Engineer: The target is a lysophospholipid acyltransferase family protein from an Elusimicrobiota bacterium, possibly one domain of it: MIDRFKIWLVVRVLWLYTYFVGLTSRVRWIGREFEQDLIRRKIPAIYAFWHGRQAMLLYYHKGKDISILISPSKDGEIVARIAACYGIPSVRGSSRKKPAEGLIRLVRVIKRGGHIAITPDGPLGPAQSVKQGVLYLAQALGVPILPLTSSYARKVVFKSWDRFNFPFPFNRAVVAYGSPIYVKKEEDFGRKTEELKQVLDNLTRQADDLVSAL

The starting nanobody, with both chains numbered sequentially rather than by an antibody scheme: QVQLQESGGGLVQTGGSLRLSCKASGRDLEAYIIAWSRQAPGKQREFVASIFWLLDSTYYSGSVKGRFTVSRDNAKETVYLQMNDLKPEDSAVYYCAAGDVLGGLHSPDDPVYWGRGTQVTVSS

Predicted complex (target, then binder):
């Protein structure tokens, strides 16, 4: 009873905070036509972004069929409930004991026409280092990677491995998308790894430059 | 946890063929990329080929493309590396490895499971 109420309260406070940040902030969309084109043409995609740049992405993508993989932990339950408040589906399960369960569910999302989201440097980093798993998925499923990032004028940057950007209310934000990236059967994964890293780093630099302060 | 055991190594003449086997055992093999790597004396370990178990999707390094083929047999839980047109520079210890596809094979923090290796020697 008390623990369920505390979880409910934490979820409501965090949902209201992120909603308030979103509502009081002016957002500049860069490259949004890349996402809109994929949705219009009903092309499923893998949304890819650095782990430290995810803070408001639930708000900015609310109501979209983009599935995220969430830990079965108590902290994961909180994140899953916040995602639900924004109409964002989640897939539970990602442990060493059952590593395939989450993956199989993500594959099913793509095959039914939905989208998924992956942080190429997560969950443990190092920061801004592309793990090749996203390339294997894109190649095997025949779907593009849609690179994106966000930036905020007023924020705290945590000292965590991912340098998580935590935004304040009454803010300026940039949400930026890059051109979709396909990984064909004959392509060099080393070159594609570097391509994805450069696109994400360049998008992030451009977003940071557009937002007025650090 | 995944356990891997390689077999099928040996001595072969230049231009010959050899097939390596990697018996994989463990839960949820579908979540794994099974990869072949090789290491010659005095050289760094080098990626050879891989297969994403769930979707039967393969990938090859440039040095072996067109000569080597990776495949899997679900019933036997085995991954094969068919090596054709072997050259002396292919001589190495060949290792089978497994990495979680969501974590990737090259992340220092992700678990990677390795076999013991099997020697392939290509004579002139």
């Amino acid at each position: 009873m008390i623990d369920r109420f505390k979880i409910w309260l934490v979820v409501r406070v965090l949902w209201l905070y992120t909603y308030f940040v979103g509502l009081t902030s002016r957002v500049r969309w860069i490259g949004r036509e890349f996402e809109q084109d994929l949705i219009r043409r009903k092309i499923p995609a893998i949304y890819a972004f650095w782990h430290g740049r995810q803070a408001m992405l639930l708000y900015y993508h609310k109501g979209k069929d983009i599935s995220i993989l969430i830990s079965p932990s108590k902290d994961g339950e909180i994140v899953a409930r916040i995602a639900a408040c924004y109409g964002i589906p989640s897939v539970r399960g990602s442990s060493r004991k059952k590593p395939a369960e989450g993956l199989i569910r993500l594959v099913r999302v793509i095959k039914r026409g939905g989208h998924i989201a992956i942080t190429p440097d997560g969950p443990l980093g190092p920061a801004q280092s592309v793990k090749q798993g996203v390339l294997y998925l894109a190649q095997a499923l025949g779907v593009p990677i849609l690179p994106l990032t966000s930036s905020y004028a007023r924020k705290v940057v945590f000292k965590s491995w991912d340098r998580f950007n935590f935004p304040f209310p009454f803010n300026r934000a940039v949400v930026a998308y890059g051109s979709p990236i396909y990984v064909k059967k004959e392509e060099d994964f080393g070159r594609k790894t570097e391509e994805l890293k450069q696109v994400l780093d360049n998008l992030t630099r451009q977003a940071d430059d557009l937002v007025s302060a650090l | 946890q995944v356990q891997l055991q390689e077999s099928g190594g040996g001595l072969v003449q230049t231009g010959g063929s050899l097939r390596l086997s990697c018996k994989a055992s463990g839960r949820d093999l579908e979540a794994y990329i099974i990869a072949w790597s090789r290491q010659a004396p005095g050289k760094q370990r080098e990626f050879v080929a891989s297969i994403f178990w769930l979707l039967d999707s393969t990938y090859y390094s440039g040095s072996v493309k067109g000569r080597f083929t990776v495949s899997r047999d679900n019933a036997k839980e085995t991954v094969y590396l068919q090596m054709n047109d072997l050259k002396p520079e292919d001589s190495a210890v060949y290792y089978c490895a497994a990495g979680d596809v969501l974590g990737g094979l090259h992340s220092p923090d992700d678990p990677v499971y390795w076999g013991r290796g099997t020697q392939v020697t290509v004579s002139s």

Where does it sit?

Analyst: Mainly against two target helices, one bearing P99, A100, L103 and V107, the other Y136, L137, A140 and L141. Nonpolar side chains from the binder's CDR2 and CDR3 cover them, while polar contacts line the rim. All structures and binding effects here are computed, and none is measured.

Engineer: Take Y32R+L55Y+G103S+P111G. Binder L55 rests on target A140 and L141, P111 meets target R96, G103 grazes target K131, and Y32 has no steady partner.

Analyst: That is predicted to be severely damaging, and no reliable complex emerges. Tyrosine may crowd the leucine's patch, but any of the replacements could be responsible. The starting design remains the baseline, which changes only when a variant improves on it.

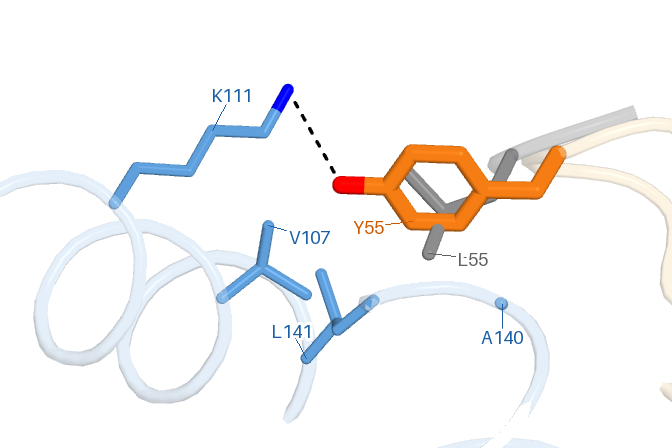
L55Y near target V107, K111, A140 and L141, with old side chains gray, new ones orange and target residues blue. Throughout, dashed lines are the polar contacts of just the one model drawn; the text counts only contacts that most of the models share.

Engineer: What about D110E? This CDR3 aspartate forms a salt bridge with target K131.

Analyst: It is predicted to be tolerated, with no real gain, so the baseline stays. Glutamate keeps the charge but loses the bridge, while binder F52 picks up target Y136. The bridge seems dispensable.

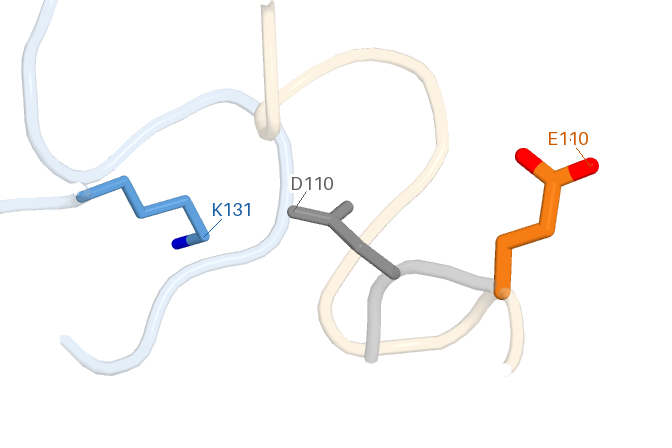
D110E beside target K131.

Engineer: Next is G104S+L105V in CDR3. The glycine only brushes target G133, and the leucine target Y136.

Analyst: This is a better predicted binder and becomes the baseline. Neither new residue holds a steady contact, though binder F52 gains target Y136. That also happens with D110E, so the contacts don't explain the improvement. A change in the loop's preferred shape is one possibility.

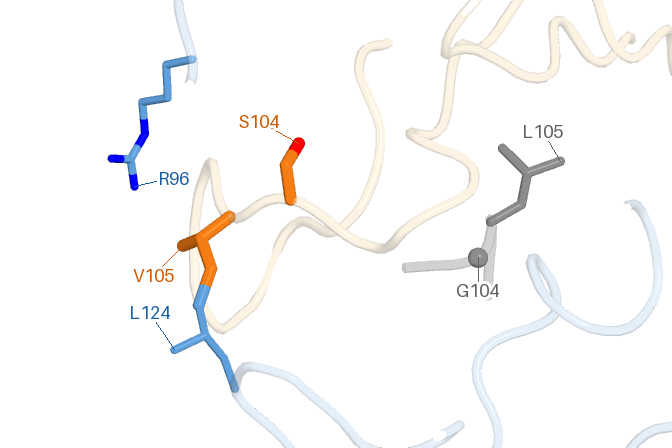
G104S+L105V near target R96 and L124, with the old binder laid onto the new pose.

Engineer: And D100H, where the CDR3 aspartate has no lasting contact?

Analyst: It is computed to be unfavorable. Histidine just reaches target P99, and binder R27 gains a hydrogen bond to the target K97 backbone, but binder F52 loses target Y136. That may be a poor trade.

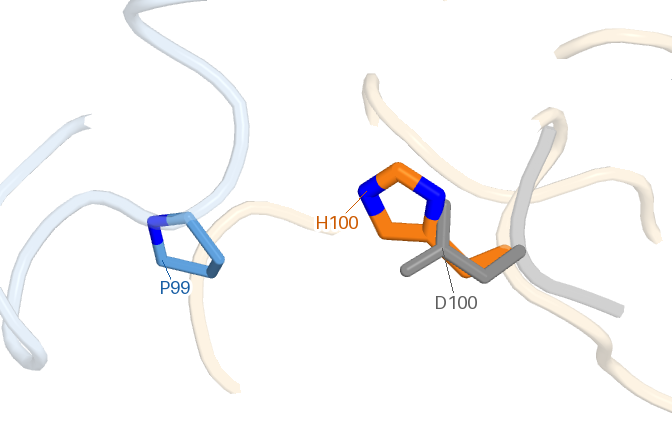
D100H beside target P99.

Engineer: Consider Y59L+V101D. Binder Y59 lies along target E187, D188 and F189, hydrogen-bonding to their stretch of backbone. V101 sits against target L103, G133 and L137.

Analyst: The pair is a far poorer predicted binder, with no dependable placement. Leucine cannot make the tyrosine's side-chain hydrogen bonds, and aspartate brings charge to a greasy patch. Either could be enough.

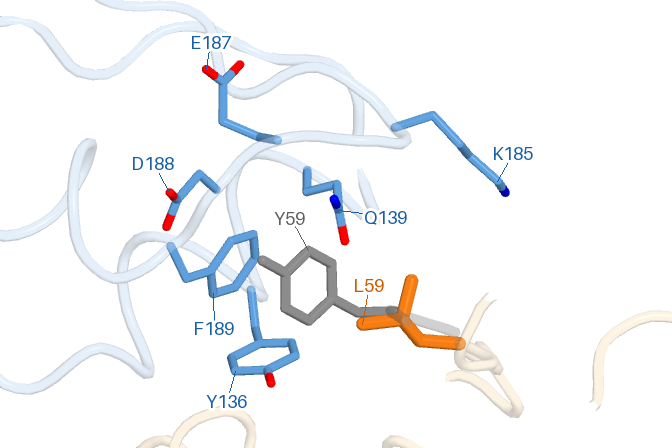
Y59L among target Y136, Q139, K185, E187, D188 and F189.

Engineer: How about I33Y+S57M+T58W+D100Y? Binder I33 leans on target Y136, and S57 hydrogen-bonds to target Q139 and touches A140. T58 skims target Q139 and K185, while D100 is unengaged.

Analyst: It is computed to be highly unfavorable, and the binding arrangement becomes uncertain. Every replacement adds bulk, and methionine lacks serine's hydroxyl, so crowding or a lost hydrogen bond may be involved.

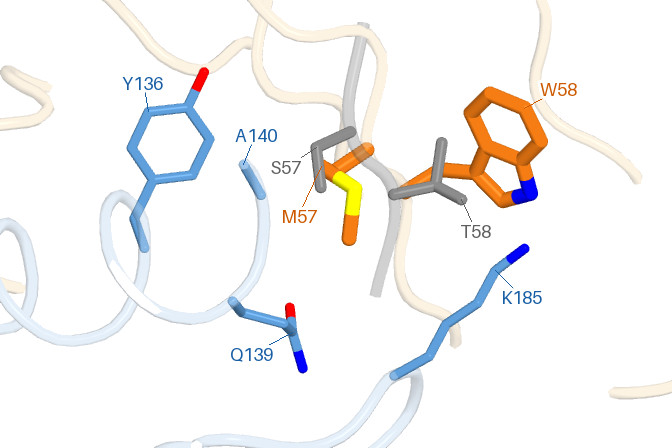
S57M and T58W near target Y136, Q139, A140 and K185.

Engineer: Then T58V+D100Q? Again, the threonine only skims target Q139 and K185, and the aspartate has no partner.

Analyst: The prediction is that this is damaging. Valine still grazes target Q139, and glutamine lightly meets target P99. Such faint contacts leave the decline unexplained.

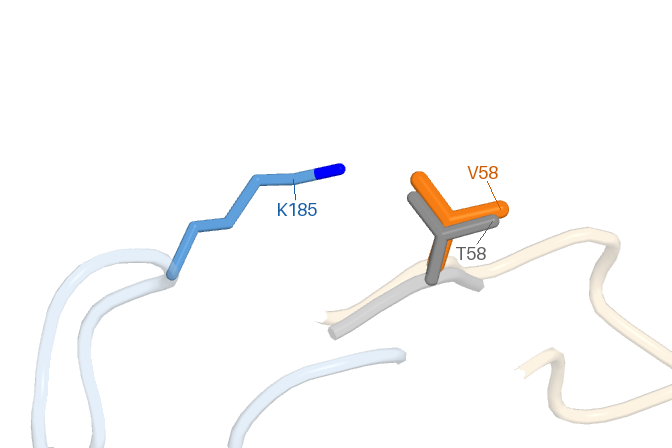
T58V beside target K185.

Engineer: Now A31I+I33V+F52T+L55Q. Binder A31 touches target A100, and I33 target Y136. F52 covers target L103, Y136, L137 and A140, and L55 covers target V107, A140 and L141.

Analyst: This is predicted to be very damaging, leaving no trustworthy pose. Threonine and glutamine put polar groups against a hydrophobic face, a plausible cause that cannot be separated from the CDR1 replacements.

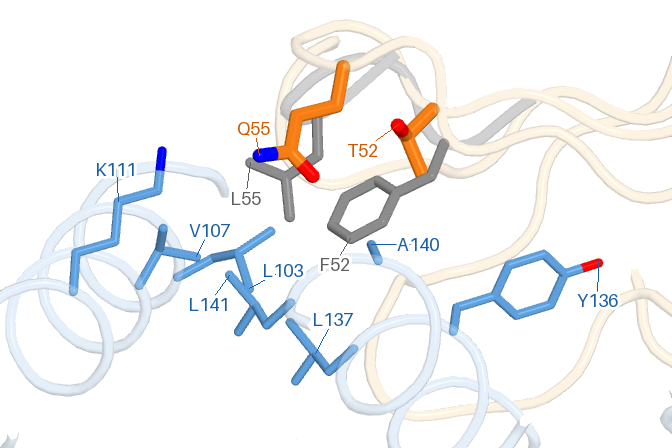
F52T and L55Q near target L103, V107, Y136, L137, A140 and L141, with the variant laid onto the earlier pose.

Engineer: What does V101W do? The valine contacts target L103, G133 and L137.

Analyst: It gives a poorer predicted binder. Tryptophan keeps those partners and reaches target L106 and I118, but the binder shifts: its Y59 gains target Y136 and its F52 leaves target A140. In this setting, fitting the ring may disturb packing elsewhere.

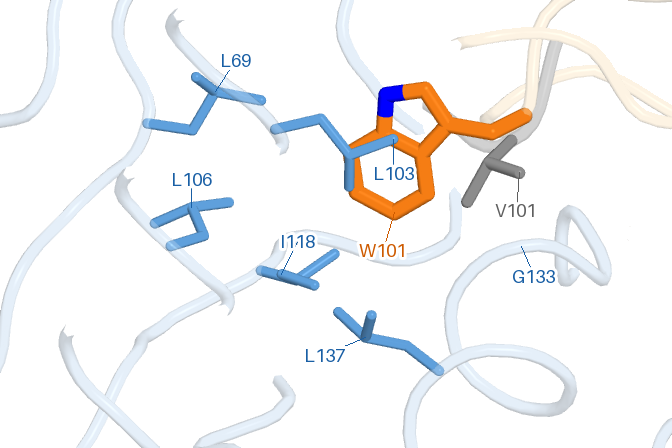
V101W among target L69, L103, L106, I118, G133 and L137.

Engineer: And L54F? That CDR2 leucine nestles against target L103 and I104.

Analyst: By itself it is computed to be strongly unfavorable, and the complex can no longer be placed with confidence. Both residues are hydrophobic, so shape is the likely issue: a broad, rigid ring may not fit where branched leucine does.

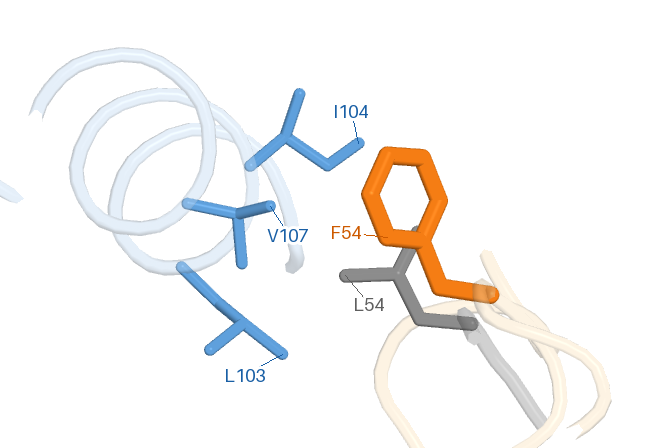
L54F near target L103, I104 and V107.

Engineer: Take D28I+I33V in CDR1. D28 lies against target K98, P99 and A100 and hydrogen-bonds to the A100 backbone. I33 touches target Y136.

Analyst: That makes a much poorer predicted binder. Valine retains target Y136, but isoleucine holds only target P99. Aspartate suits the exposed backbone NH groups at the start of a helix, so losing it is the likelier cause, though valine may contribute.

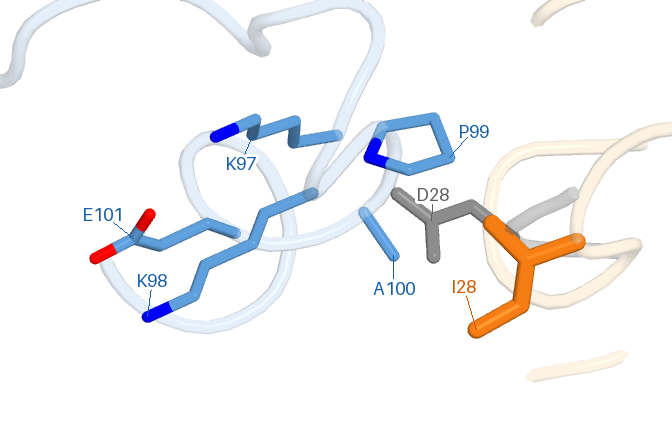
D28I beside target K97, K98, P99, A100 and E101.

Engineer: What of F52W+L55A+S57L+G103A? Binder F52 spans target L103, Y136, L137 and A140, and L55 meets target V107, A140 and L141. S57 bonds to target Q139, and G103 brushes target P123 and K131.

Analyst: Together they are predicted to be heavily damaging, with no credible docking. Tryptophan may crowd the center, alanine at 55 covers less surface, and leucine at 57 removes a hydroxyl. The blame cannot be apportioned.

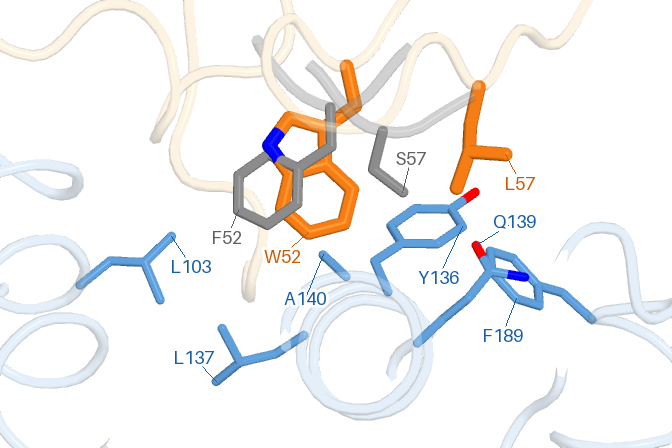
F52W and S57L near target L103, Y136, L137, Q139, A140 and F189.

Engineer: And D28W alone, replacing the aspartate that touches target K98 through A100 and bonds to the backbone there?

Analyst: It is computed to be unfavorable. Tryptophan lies on target K98 and A100 but makes no hydrogen bond. As with isoleucine, nonpolar contact seems a poor substitute.

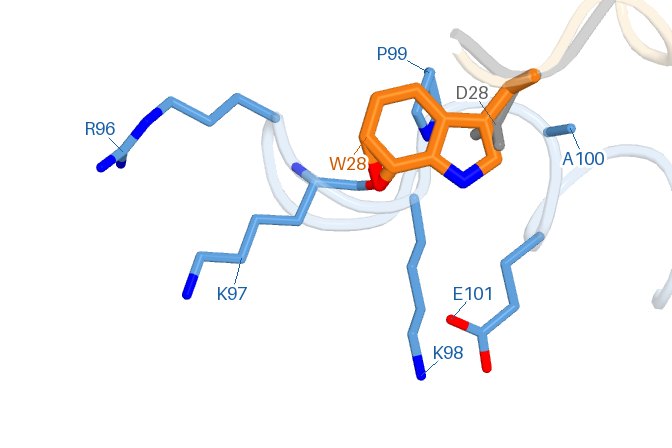
D28W beside target R96 through E101.

Engineer: Next comes A31G+D100H+V101W+V112D. Binder A31 touches target A100, and V101 target L103, G133 and L137. Neither D100 nor V112 has a steady partner.

Analyst: The combination is predicted to be advantageous and becomes the baseline. Binder W101 settles among target L69, S94, P99, L103, L106, I118 and L137, hydrogen-bonding to S94 and the P99 backbone. Binder H100 bonds to the target S94 backbone, D112 forms a salt bridge with target R96, and G31 keeps only light contacts. Binder G103 also gains a backbone hydrogen bond with target G133.

D100H and V101W are each unfavorable alone, so context matters. Glycine might make room, or the salt bridge might steady the loop, but no single replacement can take the credit.

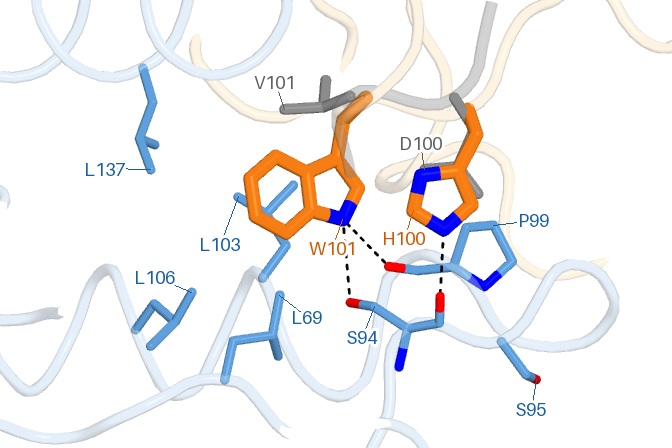
D100H and V101W among target L69, S94, S95, P99, L103, L106 and L137.

Engineer: How does I33W+F52V fare? Both old residues touch target Y136, and F52 also reaches target L103, L137 and A140.

Analyst: It is a poorer predicted binder. Tryptophan finds no stable contact, and valine keeps only target Y136. Binder L55 trades target V107 and L141 for Y136 and L137, and binder H100 loses its hydrogen bond. Redistributing the bulk seems to unsettle the neighbors.

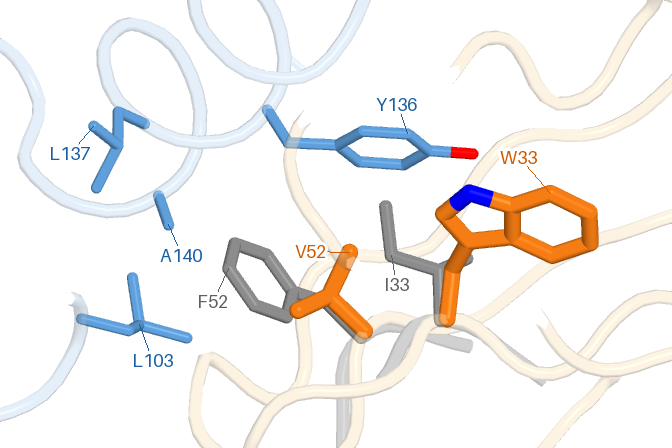
I33W+F52V near target L103, Y136, L137 and A140.

Engineer: Consider D28S+W101K+G103N+D112Y. Binder D28 bonds to the target A100 backbone, W101 fills the pocket by target L103 and L106, G103 bonds to target G133, and D112 pairs with target R96.

Analyst: This is computed to be unfavorable. The binder shifts, and its S28, K101 and Y112 hold nothing steadily, although N103 bonds to the target G133 backbone and touches K131. Lysine is ill suited to a nonpolar pocket, but the lost aspartates may matter too.

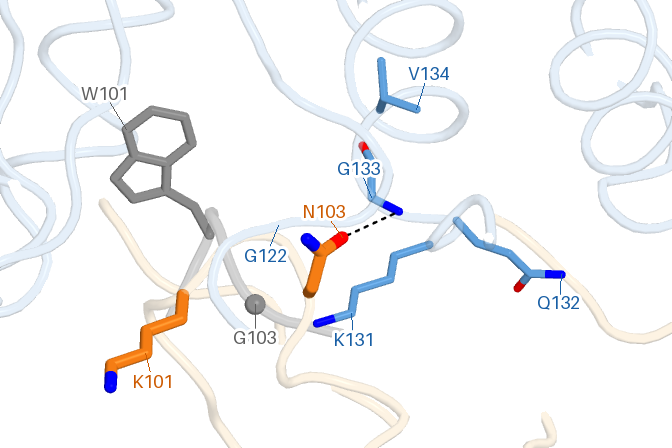
W101K and G103N near target G122 and K131 through V134, with the old binder laid onto the new pose.

Engineer: What about H106F? This CDR3 histidine hydrogen-bonds to target Q132 and Y136 and lies against Q132 and F189.

Analyst: The replacement is predicted to be tolerated, about level with the baseline, which keeps histidine. Phenylalanine contacts the same residues without hydrogen bonds, so ring packing may compensate.

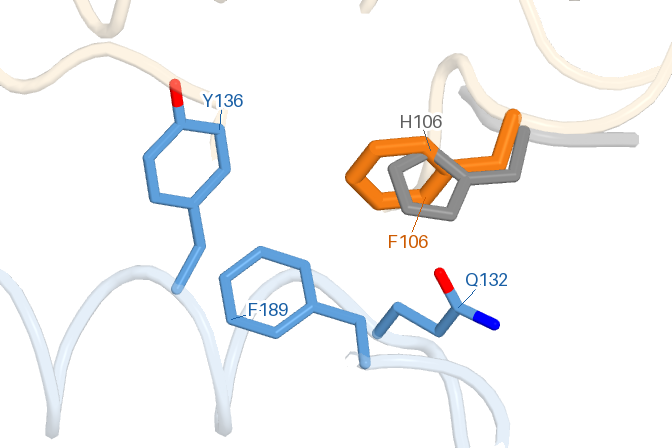
H106F among target Q132, Y136 and F189.

Engineer: And F52L, at the phenylalanine spanning target L103, Y136, L137 and A140?

Analyst: It is computed to be favorable and is carried forward. Leucine touches only target Y136, while binder S57 gains a hydrogen bond to that residue's backbone. A smaller side chain may let CDR2 settle closer. Shrinking is no general rule, since the valine and threonine variants fare worse, albeit with other replacements present.

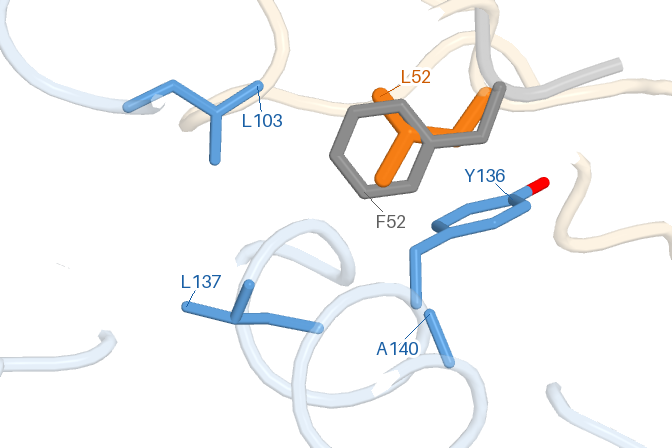
F52L near target L103, Y136, L137 and A140.

Engineer: Which design comes out best overall?

Analyst: That last one, carrying A31G+F52L+D100H+V101W+G104S+L105V+V112D. It is a far better predicted binder than the start, with a confidently modelled interface.

Its sequence is: QVQLQESGGGLVQTGGSLRLSCKASGRDLEGYIIAWSRQAPGKQREFVASILWLLDSTYYSGSVKGRFTVSRDNAKETVYLQMNDLKPEDSAVYYCAAGHWLGSVHSPDDPDYWGRGTQVTVSS

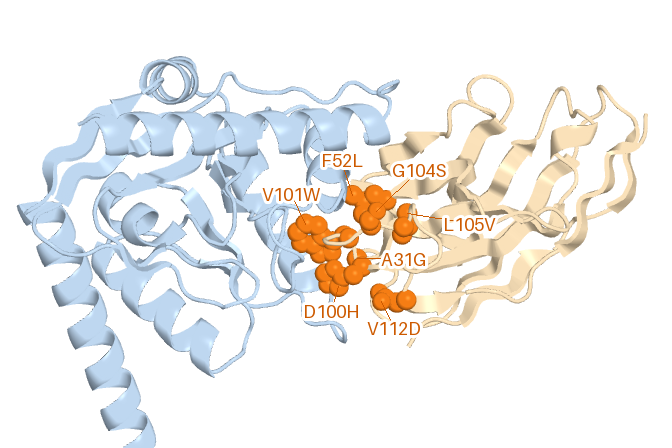
The final complex, with the target pale blue, the binder pale orange and side chains that differ from the start as orange spheres.

Engineer: So what does this target want from a binder?

Analyst: The predictions favor moderately sized aliphatic side chains on the helical face: binder I33 and L52 on target Y136, L54 on target L103 and I104, and L55 on target V107, A140 and L141. They favor binder W101 in the pocket by target L69, L103 and L106, but only in the company of G31, H100 and D112, whose separate contributions are unresolved.

Around that core, they favor matched polar partners: binder D28 at the target A100 backbone, S57 at target Q139 and Y136, Y59 at target D188 and F189, H100 at target S94, and D112 at target R96. Binder position 106 accepts either ring tried, and 110 either acid.

They argue against phenylalanine at binder position 54 and nonpolar residues at 28. Less certainly, since these come with other replacements, they discourage charge at 101, polar residues at 52 and 55, and large aromatics at 33. Extra contacts alone do not assure better predicted binding.